# Mutations at the VH and VL interface of a binder against a bacterial DUF86 domain protein

A single phenylalanine stands out at this site, the only one among helix residues that are mostly aliphatic, basic or small. The target is a DUF86 domain-containing protein from Bacteria, and the binder is an antibody Fv, a VH paired with a VL. Every structure and every effect on binding described here is computed; none is measured.

Target sequence: MSKNYTKQDSIILNLQRACEACIDLAMHIVAEQKFGLPQHSRDAFSLLEEHGVISSAVSKKMKAMVGFRNIAVHDYQQLNLGILQAIVEHHLDDFKQFTKAILDYAKKNS

Starting binder: VH: QVQLQESGPGLVKPSETLSLTCSISGVSIDNELWSWIRQSPGKGLEWIGYIYYSGFAKYNPSLKSRLTISVDTSKNQFSLKITSVTAADTAVYYCASIHLHRGTGLEYWGQGTPVTVSS VL: EIVLTQSPATLSVSPGGRASLSCRASQSISKYLSWYQQKPGQAPRLVIYGASNRATDISPRFSGSRSGTDFNLTISRMQSGDFAVYFCQQSYGGRITFGQGTKLEIK

Modelled complex:
């Protein structure tokens, strides 16, 4: 249950930080391994998937959460706070799964 | 223009699984939440559940144990399965879009498909 | 569970008249209330979202309002196409429930 706009702002900020961290990791690996030149942040996840760094399931979830972050950042005052919280909470472990996949890949290819 | 269309069998036997597909055209499935709603004689509208293309789904608690909603982004479709159906599941089934940034109004609806659960 | 109670069940209004339909929520739902119009044999059509915002291509004759947990849909200068069943719907907390409907019929 939402208490005020400050809680909504905090949820969005944490979503934004998580997405930015995952994008930065993806772009780093794509650049280091020379997988290609992504035109958009979501392309980085597709390139990682194509090269076996992350599964199709992880790639879809990450692209979806970046898309959701973009909606939330631009129109957050019009969002349903309960749905915002539910989507973010449902996908918290997906950010962890992505990070683990990247760390595992980096250990194998260092 | 955005169009949603339900498809699936109109008759299902008790205890079997009801399966429906909603085909979406005019917009990519990755833009909205996608919902199933049903309407039975005398009971009005009942929300079944919705899905975001990320795989996040939320279900009506009264039906949750029997429900699966899934998305196929390559076909621009989402689907509904209800297991162990009874006569209480007889209804017209609608798929609809939920605007994430318009207070979750259900803006685009399919035309509806009747499903009867009968021996 | 959040219950939406619509009243009256049936409302008779003369063409050109004014209709006021009520929807009461069993608890606070903020502004997360929508209204739908449904004619026989058709899918519902979104009329109002966020308690008071008109959906695309909806006449200014339709207006929504909120007072606490009480929500109203007002239709002024009733036209033939406005006689239908109207449902309210809430989405607070991410779960969706509908009211049972108000039938708006010609007097």
């Amino acid at each position: 249950m939402s208490k005020n706009y400050t809680k909504q702002d905090s949820i969005i900020l944490n979503l934004q930080r998580a997405c930015e961290a995952c994008i930065d990791l993806a772009m780093h690996i794509v650049a280091e391994q020379k997988f290609g030149l992504p035109q958009h942040s979501r392309d980085a996840f597709s390139l990682l998937e194509e090269h076996g760094v992350i599964s199709s399931a992880v790639s879809k979830k990450m692209k979806a959460m970046v898309g959701f972050r973009n909606i939330a950042v631009h129109d957050y005052q019009q969002l349903n706070l309960g749905i915002l919280q539910a989507i973010v909470e449902h996908h918290l472990d997906d950010f962890k799964q992505f990070t683990k996949a990247i760390l595992d890949y980096a250990k194998k290819n260092s | 223009q955005v169009q949603l269309q339900e498809s699936g069998p109109g008759l299902v036997k008790p205890s079997e699984t009801l399966s429906l597909t909603c085909s979406i055209s005019g917009v990519s499935i990755d833009n909205e939440l996608w919902s199933w709603i049903r309407q039975s004689p005398g009971k009005g509208l009942e929300w079944i559940g919705y899905i975001y293309y990320s795989g996040f789904a939320k279900y009506n608690p009264s039906l949750k144990s029997r429900l699966t909603i899934s998305v196929d982004t390559s076909k621009n479709q989402f689907s509904l399965k209800i297991t162990s159906v009874t006569a209480a599941d007889t209804a017209v089934y609608y798929c609809a879009s939920i605007h994430l940034h318009r207070g979750t109004g259900l803006e685009y609806w399919g035309q509806g498909t009747p499903v009867t659960v009968s021996s | 569970e959040i219950v939406l109670t619509q009243s009256p069940a049936t409302l008779s209004v003369s063409p050109g008249g004014r209709a006021s339909l009520s929807c009461r929520a069993s608890q606070s739902i903020s502004k997360y209330l929508s209204w739908y119009q449904q004619k026989p044999g058709q899918a519902p059509r979104l009329v109002i979202y966020g308690a008071s915002n008109r959906a695309t291509d909806i006449s200014p004759r339709f207006s929504g309002s909120r007072s606490g947990t009480d929500f109203n849909l007002t239709i002024s200068r009733m036209q033939s196409g406005d006689f239908a069943v109207y449902f309210c719907q809430q989405s607070y907390g991410g779960r969706i429930t509908f009211g049972q409907g108000t039938k708006l019929e010609i007097k």

Numbering runs sequentially along each chain. The phenylalanine is target Phe68. Around it lie Ala64, Ile71, Ile83 and Ile87, with basic residues (Arg42, Lys60, Lys63) on one side, His90 and His91 on another, and the loop residue Asn80 at the far edge. In the starting model, the VH covers most of this surface and the VL reaches Asn80. Each candidate below is compared with the baseline, the best design so far.

## VH Tyr53→Glu

Tyr53→Glu in the VH is expected to leave affinity for the target about intact, so the baseline stays. In CDR-H2, the Tyr53 side chain hydrogen-bonds to the backbone of target Lys63 and packs against Ala64. Glu53 keeps only the Ala64 contact, while VH Asn31 newly meets Ile71. A negative charge near Lys63 and Arg42 may offset the lost hydrogen bond, although no salt bridge appears.

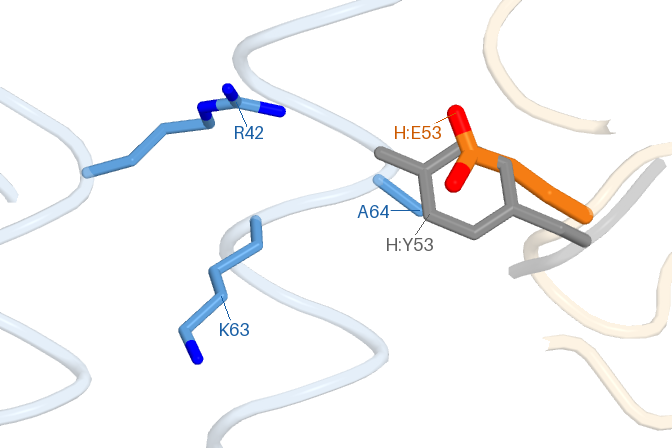
VH Tyr53→Glu, with the old side chain in gray, the new one in orange and target residues Arg42, Lys63 and Ala64 in blue. Only one of the repeated predictions is pictured each time, with dashes for its possible hydrogen bonds; the discussion ignores those that don't recur across predictions.

## VL Ser91→His

Bearing the Ser91→His substitution in the VL, the binder is predicted to bind the target far less strongly, and the baseline is kept. Ser91, in CDR-L3, hydrogen-bonds to target Asn80 through both its backbone and its side chain. The model offers no reliable placement for His91 of the VL, so its new contacts are unknown. The larger imidazole probably crowds a spot that suits a small polar residue.

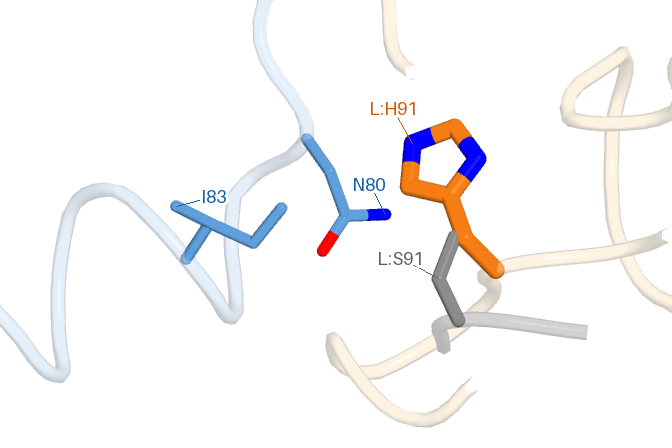
VL Ser91→His beside target residues Asn80 and Ile83.

## VL Gln27→Asn

Benchmarked against the baseline, the VL Gln27→Asn candidate ranks about equal for predicted binding and is not carried forward. This CDR-L1 position has no lasting contact with the target before or after the mutation. Elsewhere, VH His101 gains a hydrogen bond to target Asp75 and packing on Ile71, without a clear predicted benefit. Exchanging one polar amide for a shorter one, away from the target, would plausibly matter little.

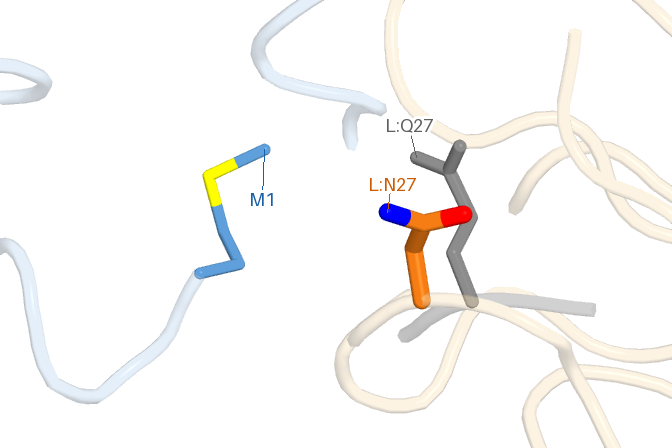
VL Gln27→Asn, with target residue Met1 drawn.

## VH Leu33→Phe

Provided Leu33→Phe is present in the VH, the binder's hold on the target is predicted to loosen, and the baseline stands. Leu33, in CDR-H1, packs against target Ile83. The modelled position of Phe33 cannot be trusted, so whether it keeps that contact is unclear. The likeliest problem is size: a ring may be too large for the space leucine fills.

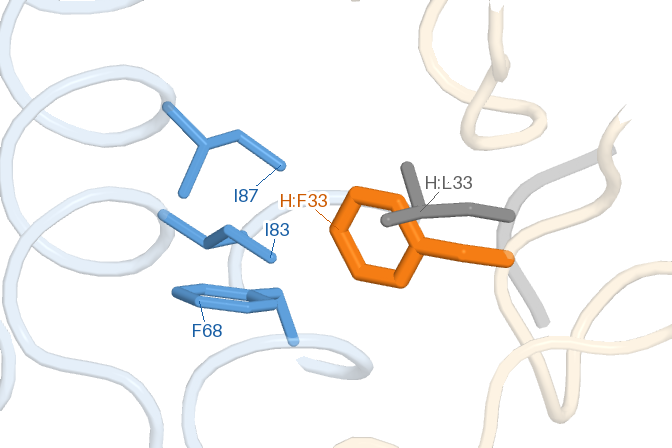
VH Leu33→Phe near target residues Phe68, Ile83 and Ile87.

## VH Leu33→Val

Flag on Leu33→Val in the VH: possible affinity loss, and a large one by prediction. The baseline remains as it was, with Leu33 against target Ile83. Valine is also hydrophobic, but its placement is again uncertain. Being shorter, it may fail to fill the space beside Ile83. Taken with the phenylalanine result, this suggests that leucine's size matters here as well as its greasiness.

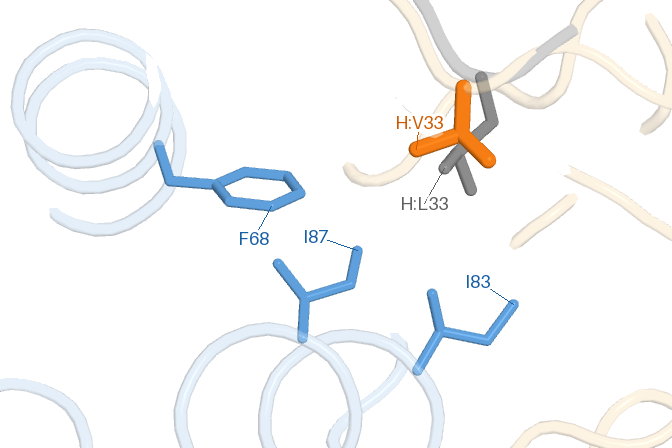
VH Leu33→Val near target residues Phe68, Ile83 and Ile87.

## VH Ser54→Asn

The model says Ser54→Asn in the VH greatly weakens the interface with the target, so the mutation is dropped. In CDR-H2, Ser54 hydrogen-bonds to target His91 and packs against it. Asparagine could also form hydrogen bonds, so lost polarity is not an obvious cause, and the model cannot place Asn54 with any certainty. Its extra bulk may disturb the close pairing with His91 in this pose.

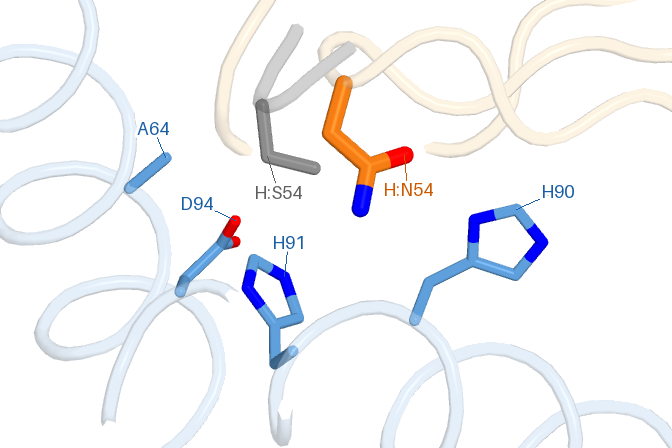
VH Ser54→Asn near target residues Ala64, His90, His91 and Asp94.

## VH Ala57→Asp

Ala57→Asp in the VH is expected to raise affinity for the target, and this candidate becomes the new baseline. Ala57, in CDR-H2, makes no steady contact; Asp57 only grazes target His90. Nearby changes are mixed: VH His101 gains a hydrogen bond to Asp75, while VH Tyr50 loses its packing on Ile83. A negative charge close to His90 and His91 may be favorable, but the contacts are too thin to settle the matter.

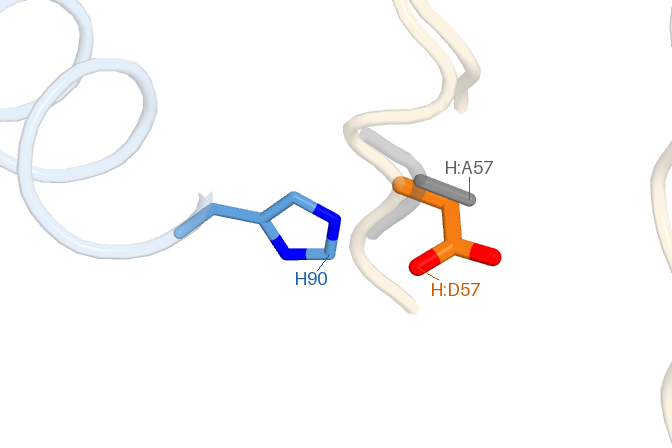
VH Ala57→Asp beside target residue His90.

## VH Asp57→Ser + VH Thr104→Tyr + VL Lys31→Gln

Bearing Asp57→Ser and Thr104→Tyr in the VH and Lys31→Gln in the VL, the binder is predicted to bind the target far less strongly. The baseline keeps Asp57 near target His90, Thr104 of CDR-H3 packed on Asn80, and VL Lys31 of CDR-L1 lightly touching Gln77. None of the three replacements has a dependable modelled position. Losing the acid near the histidines may contribute, but the three effects cannot be separated.

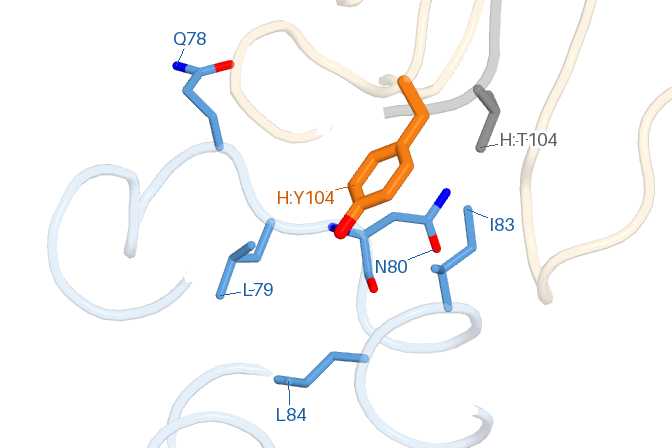
VH Thr104→Tyr near target residues Gln78, Leu79, Asn80, Ile83 and Leu84.

## VH Phe56→Leu

Benchmarked against the baseline, the VH Phe56→Leu candidate ranks far lower for predicted binding, and Phe56 is retained. This CDR-H2 ring packs against target Ala86, Ile87 and His90. Leucine stays hydrophobic but is smaller and has no ring, and the model gives it no settled position. In this pose, losing the aromatic surface beside His90 may be the main cost.

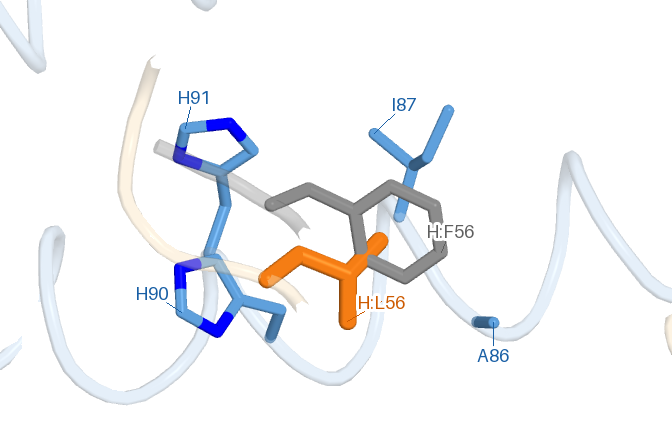
VH Phe56→Leu near target residues Ala86, Ile87, His90 and His91.

## VH Ile98→Tyr

Provided Ile98→Tyr is present in the VH, the binder's hold on the target is predicted to tighten, and the mutation enters the baseline. Ile98, in CDR-H3, has no steady target contact. Tyr98 hydrogen-bonds to target Asn80 and packs on Ile83, while VH Thr104 gives up its own packing on Asn80. Tyrosine plausibly suits this edge because it offers both a polar group for Asn80 and a ring for Ile83.

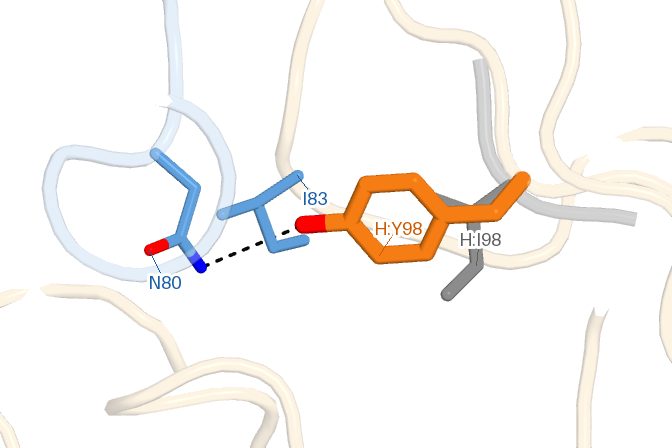
VH Ile98→Tyr beside target residues Asn80 and Ile83.

## VH Phe56→Leu, in the presence of Tyr98

Flag on Phe56→Leu in the VH, now tried alongside Tyr98: possible affinity loss, again predicted to be large. The baseline is unchanged. This time the leucine can be placed: it leaves target Ala86 and His90 and packs on Ala64, Met65, Phe68, Ile87 and His91. VH Tyr50 gains Ile87 and VH Tyr52 gains Ile71. However, VH Ser54 moves to Ala64 and loses its hydrogen bond to His91, and VH Tyr53 leaves Ala64. The lost polar contact may outweigh the added hydrophobic ones.

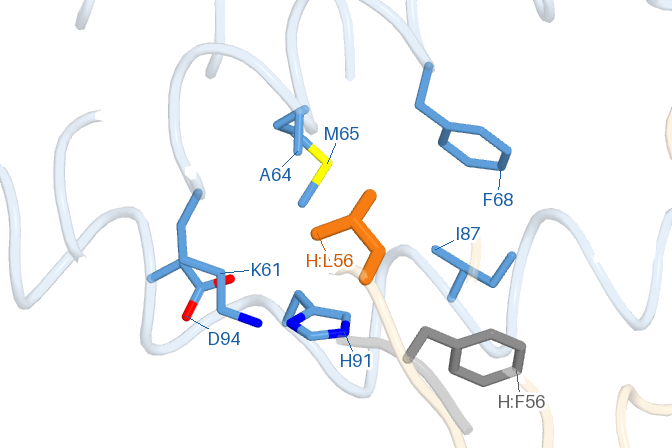
VH Phe56→Leu near target residues Lys61, Ala64, Met65, Phe68, Ile87, His91 and Asp94.

## VH Tyr52→Arg + VH Tyr53→Arg + VL Gly93→Ile

The model says Tyr52→Arg and Tyr53→Arg in the VH, together with Gly93→Ile in the VL, greatly weaken the interface with the target. The baseline keeps Tyr52 on target Phe68, Tyr53 on Ala64, and VL Gly93 of CDR-L3 lightly against Asn80 and Gly82. No replacement has a trustworthy placement. Two added positive charges near Arg42 and Lys63 probably repel, though the share of each mutation is unknown.

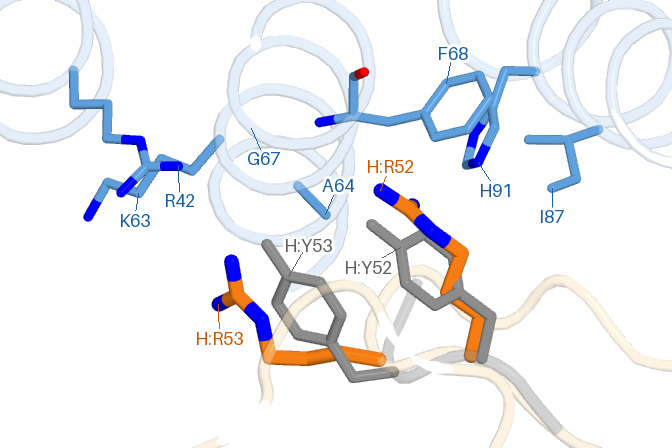
VH Tyr52→Arg and Tyr53→Arg near target residues Arg42, Lys63, Ala64, Gly67, Phe68, Ile87 and His91.

## VH Leu33→Phe + VL Ser91→Gly + VL Gly93→Arg

Leu33→Phe in the VH, with Ser91→Gly and Gly93→Arg in the VL, is expected to lower affinity for the target by a wide margin, so the baseline holds. The old residues supply packing on target Ile83 (Leu33), two hydrogen bonds to Asn80 (Ser91) and a light touch on Asn80 and Gly82 (Gly93). The new ones cannot be placed reliably. Glycine has no side chain to replace serine's hydrogen bond, which may be part of the loss, but the blame cannot be divided.

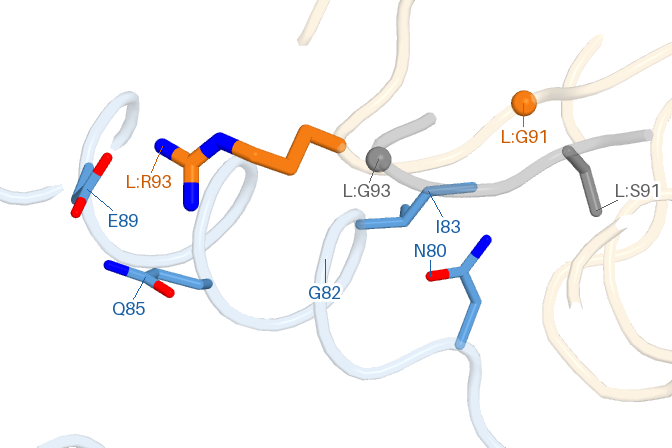
VL Ser91→Gly and Gly93→Arg near target residues Asn80, Gly82, Ile83, Gln85 and Glu89.

## VH Tyr52→Phe

Bearing the Tyr52→Phe substitution in the VH, the binder is predicted to bind the target less strongly, and Tyr52 is kept. The contacts do not explain this. Phe52 still packs on target Phe68 and adds Ile87, while the VH Tyr53 side chain gains a hydrogen bond to the backbone of Ala64. The mutation removes only a hydroxyl, so that polar group may matter in this pose in a way the contacts do not show.

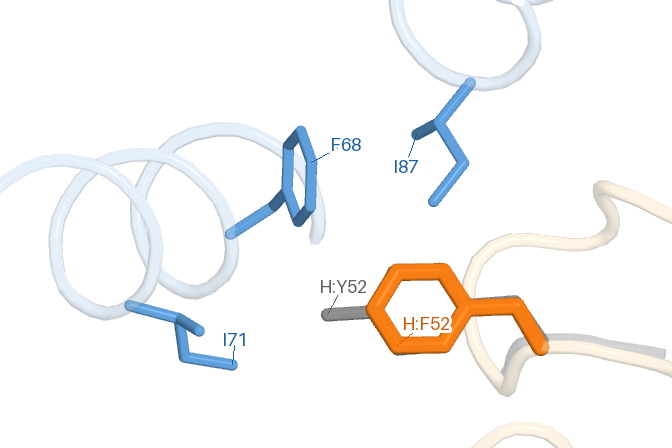
VH Tyr52→Phe near target residues Phe68, Ile71 and Ile87.

## VH Leu100→His

Benchmarked against the baseline, the VH Leu100→His candidate ranks far lower for predicted binding and is set aside. Leu100, in CDR-H3, only lightly meets target Leu79 and Ile83, whereas His100 packs on Phe68 and Ile71. VH Gly103 also gains a backbone hydrogen bond with Gln78, and the VL Tyr32 side chain gains one to the backbone of Leu79. More contacts thus accompany a worse prediction. Placing a polar imidazole among hydrophobic residues may be costly.

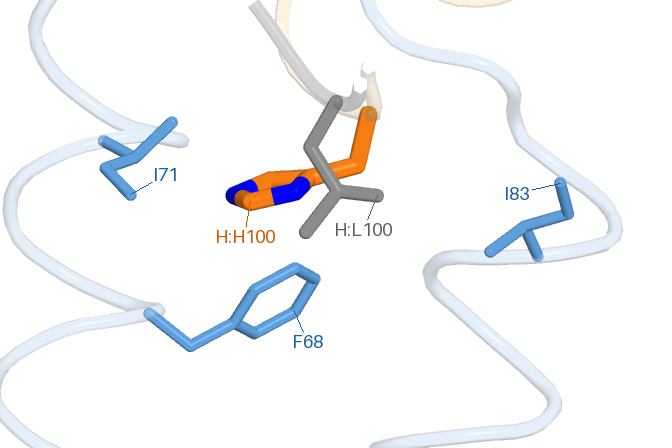
VH Leu100→His near target residues Phe68, Ile71 and Ile83.

## VH Ser54→Glu + VH Phe56→Leu + VH Lys58→Leu

Provided Ser54→Glu, Phe56→Leu and Lys58→Leu are present together in the VH, the binder's hold on the target is predicted to tighten, and all three enter the baseline. The binder shifts on the target. Ser54 gives up His91, and Glu54 packs on Lys60. Leu56 exchanges Ala86 and His90 for Ala64, Met65, Phe68 and His91, keeping Ile87. Leu58 packs on His90, where Lys58 only brushed Ala86. VH Asp30 also gains a salt bridge with Arg42, Tyr50 reaches Ile87 and Tyr52 reaches Ala64.

Glutamate's charge plausibly suits Lys60. Phe56→Leu alone is predicted to be harmful in both earlier tests, so the gain belongs to the combination, and no single mutation can claim it.

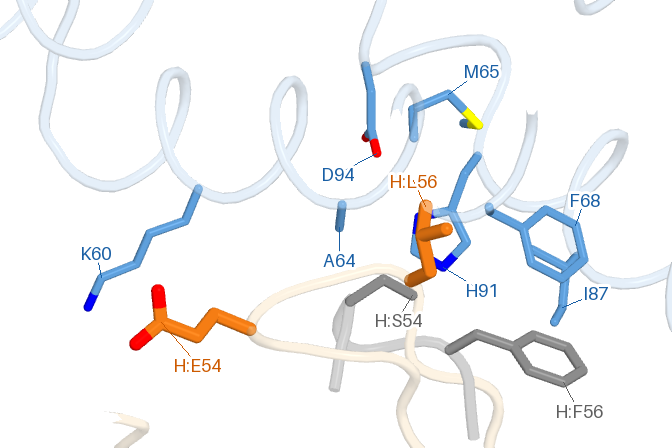
VH Ser54→Glu and Phe56→Leu near target residues Lys60, Ala64, Met65, Phe68, Ile87, His91 and Asp94.

## VH Gly55→Leu

Flag on Gly55→Leu in the VH: possible affinity loss, predicted to be large, so Gly55 stays. This CDR-H2 glycine only skims target Ala64. Leu55 packs on Ala64, Met65, Phe68 and Ile87, and its backbone hydrogen-bonds to His91. In exchange, VH Asp30 loses its salt bridge with Arg42, Tyr50 loses Ile87 and Tyr52 loses Ala64. The added bulk probably displaces neighbors that were already well placed.

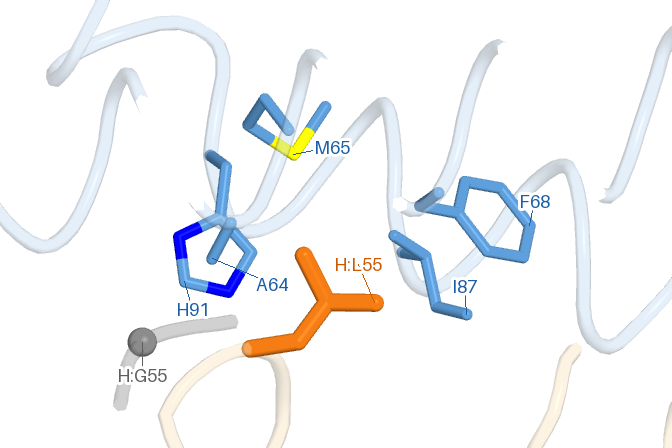
VH Gly55→Leu near target residues Ala64, Met65, Phe68, Ile87 and His91.

## VH Tyr52→Phe + VL Tyr92→Ser + VL Ile96→Phe

The model says Tyr52→Phe in the VH, with Tyr92→Ser and Ile96→Phe in the VL, leaves the interface with the target about as strong as before, and the baseline is retained. Residue 52 packs on target Ala64, Gly67, Phe68 and Ile71 either way. VL residue 92 merely touches Asn80 and Gly82 in both forms, and VL Phe96 gains packing on Ile83. Keeping the ring at position 52 may preserve most of the contact in this shifted pose, though opposing effects could also cancel.

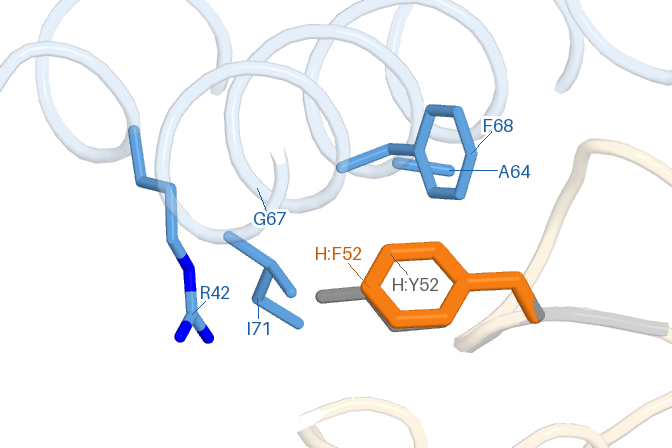
VH Tyr52→Phe near target residues Arg42, Ala64, Gly67, Phe68 and Ile71.

## The best design

The best design overall is the baseline set by the Ser54→Glu + Phe56→Leu + Lys58→Leu candidate, which also carries Ala57→Asp and Ile98→Tyr, all in the VH. Its predicted binding is far better than that of the starting binder.

Final binder: VH: QVQLQESGPGLVKPSETLSLTCSISGVSIDNELWSWIRQSPGKGLEWIGYIYYEGLDLYNPSLKSRLTISVDTSKNQFSLKITSVTAADTAVYYCASYHLHRGTGLEYWGQGTPVTVSS VL: EIVLTQSPATLSVSPGGRASLSCRASQSISKYLSWYQQKPGQAPRLVIYGASNRATDISPRFSGSRSGTDFNLTISRMQSGDFAVYFCQQSYGGRITFGQGTKLEIK

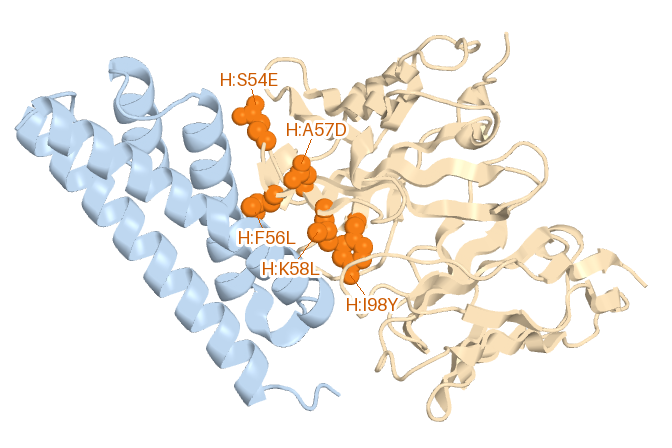
The whole final complex, with the target in pale blue, the binder in pale orange and the side chains that differ from the start as orange spheres.

## What this target wants from a binder

The predictions favor a hydrophobic center with polar contacts at its edges. At the center, VH Leu33 faces target Ile83, and both a larger and a smaller hydrophobic residue are predicted to be worse. VH Leu100 packs on Phe68 and Ile71 in the final model, and histidine there is disfavored. An aromatic residue suits VH position 52. Its hydroxyl appears to matter in the earlier pose, but less clearly after the shift.

Around the basic residues, acids look favorable. VH Asp30 pairs with Arg42, Glu54 lies against Lys60, and Asp57 hydrogen-bonds to His91 in the final model. VH position 53 tolerates tyrosine or glutamate, while arginine at 52 and 53 together is best avoided, with the caveat that a VL mutation came with it.

At the Asn80 edge, VH Tyr98 and VL Ser91 both supply hydrogen bonds. A small polar residue is favored at VL position 91: histidine is predicted to be much worse, and glycine appears only within a poor combination.

CDR-H2 needs the most care. Leucine at VH position 56 is favored only together with Glu54 and Leu58, and Gly55 should stay small. As Gly55→Leu and Leu100→His show, extra contacts do not guarantee a better prediction, especially when they displace existing ones or put a polar group among hydrophobic residues.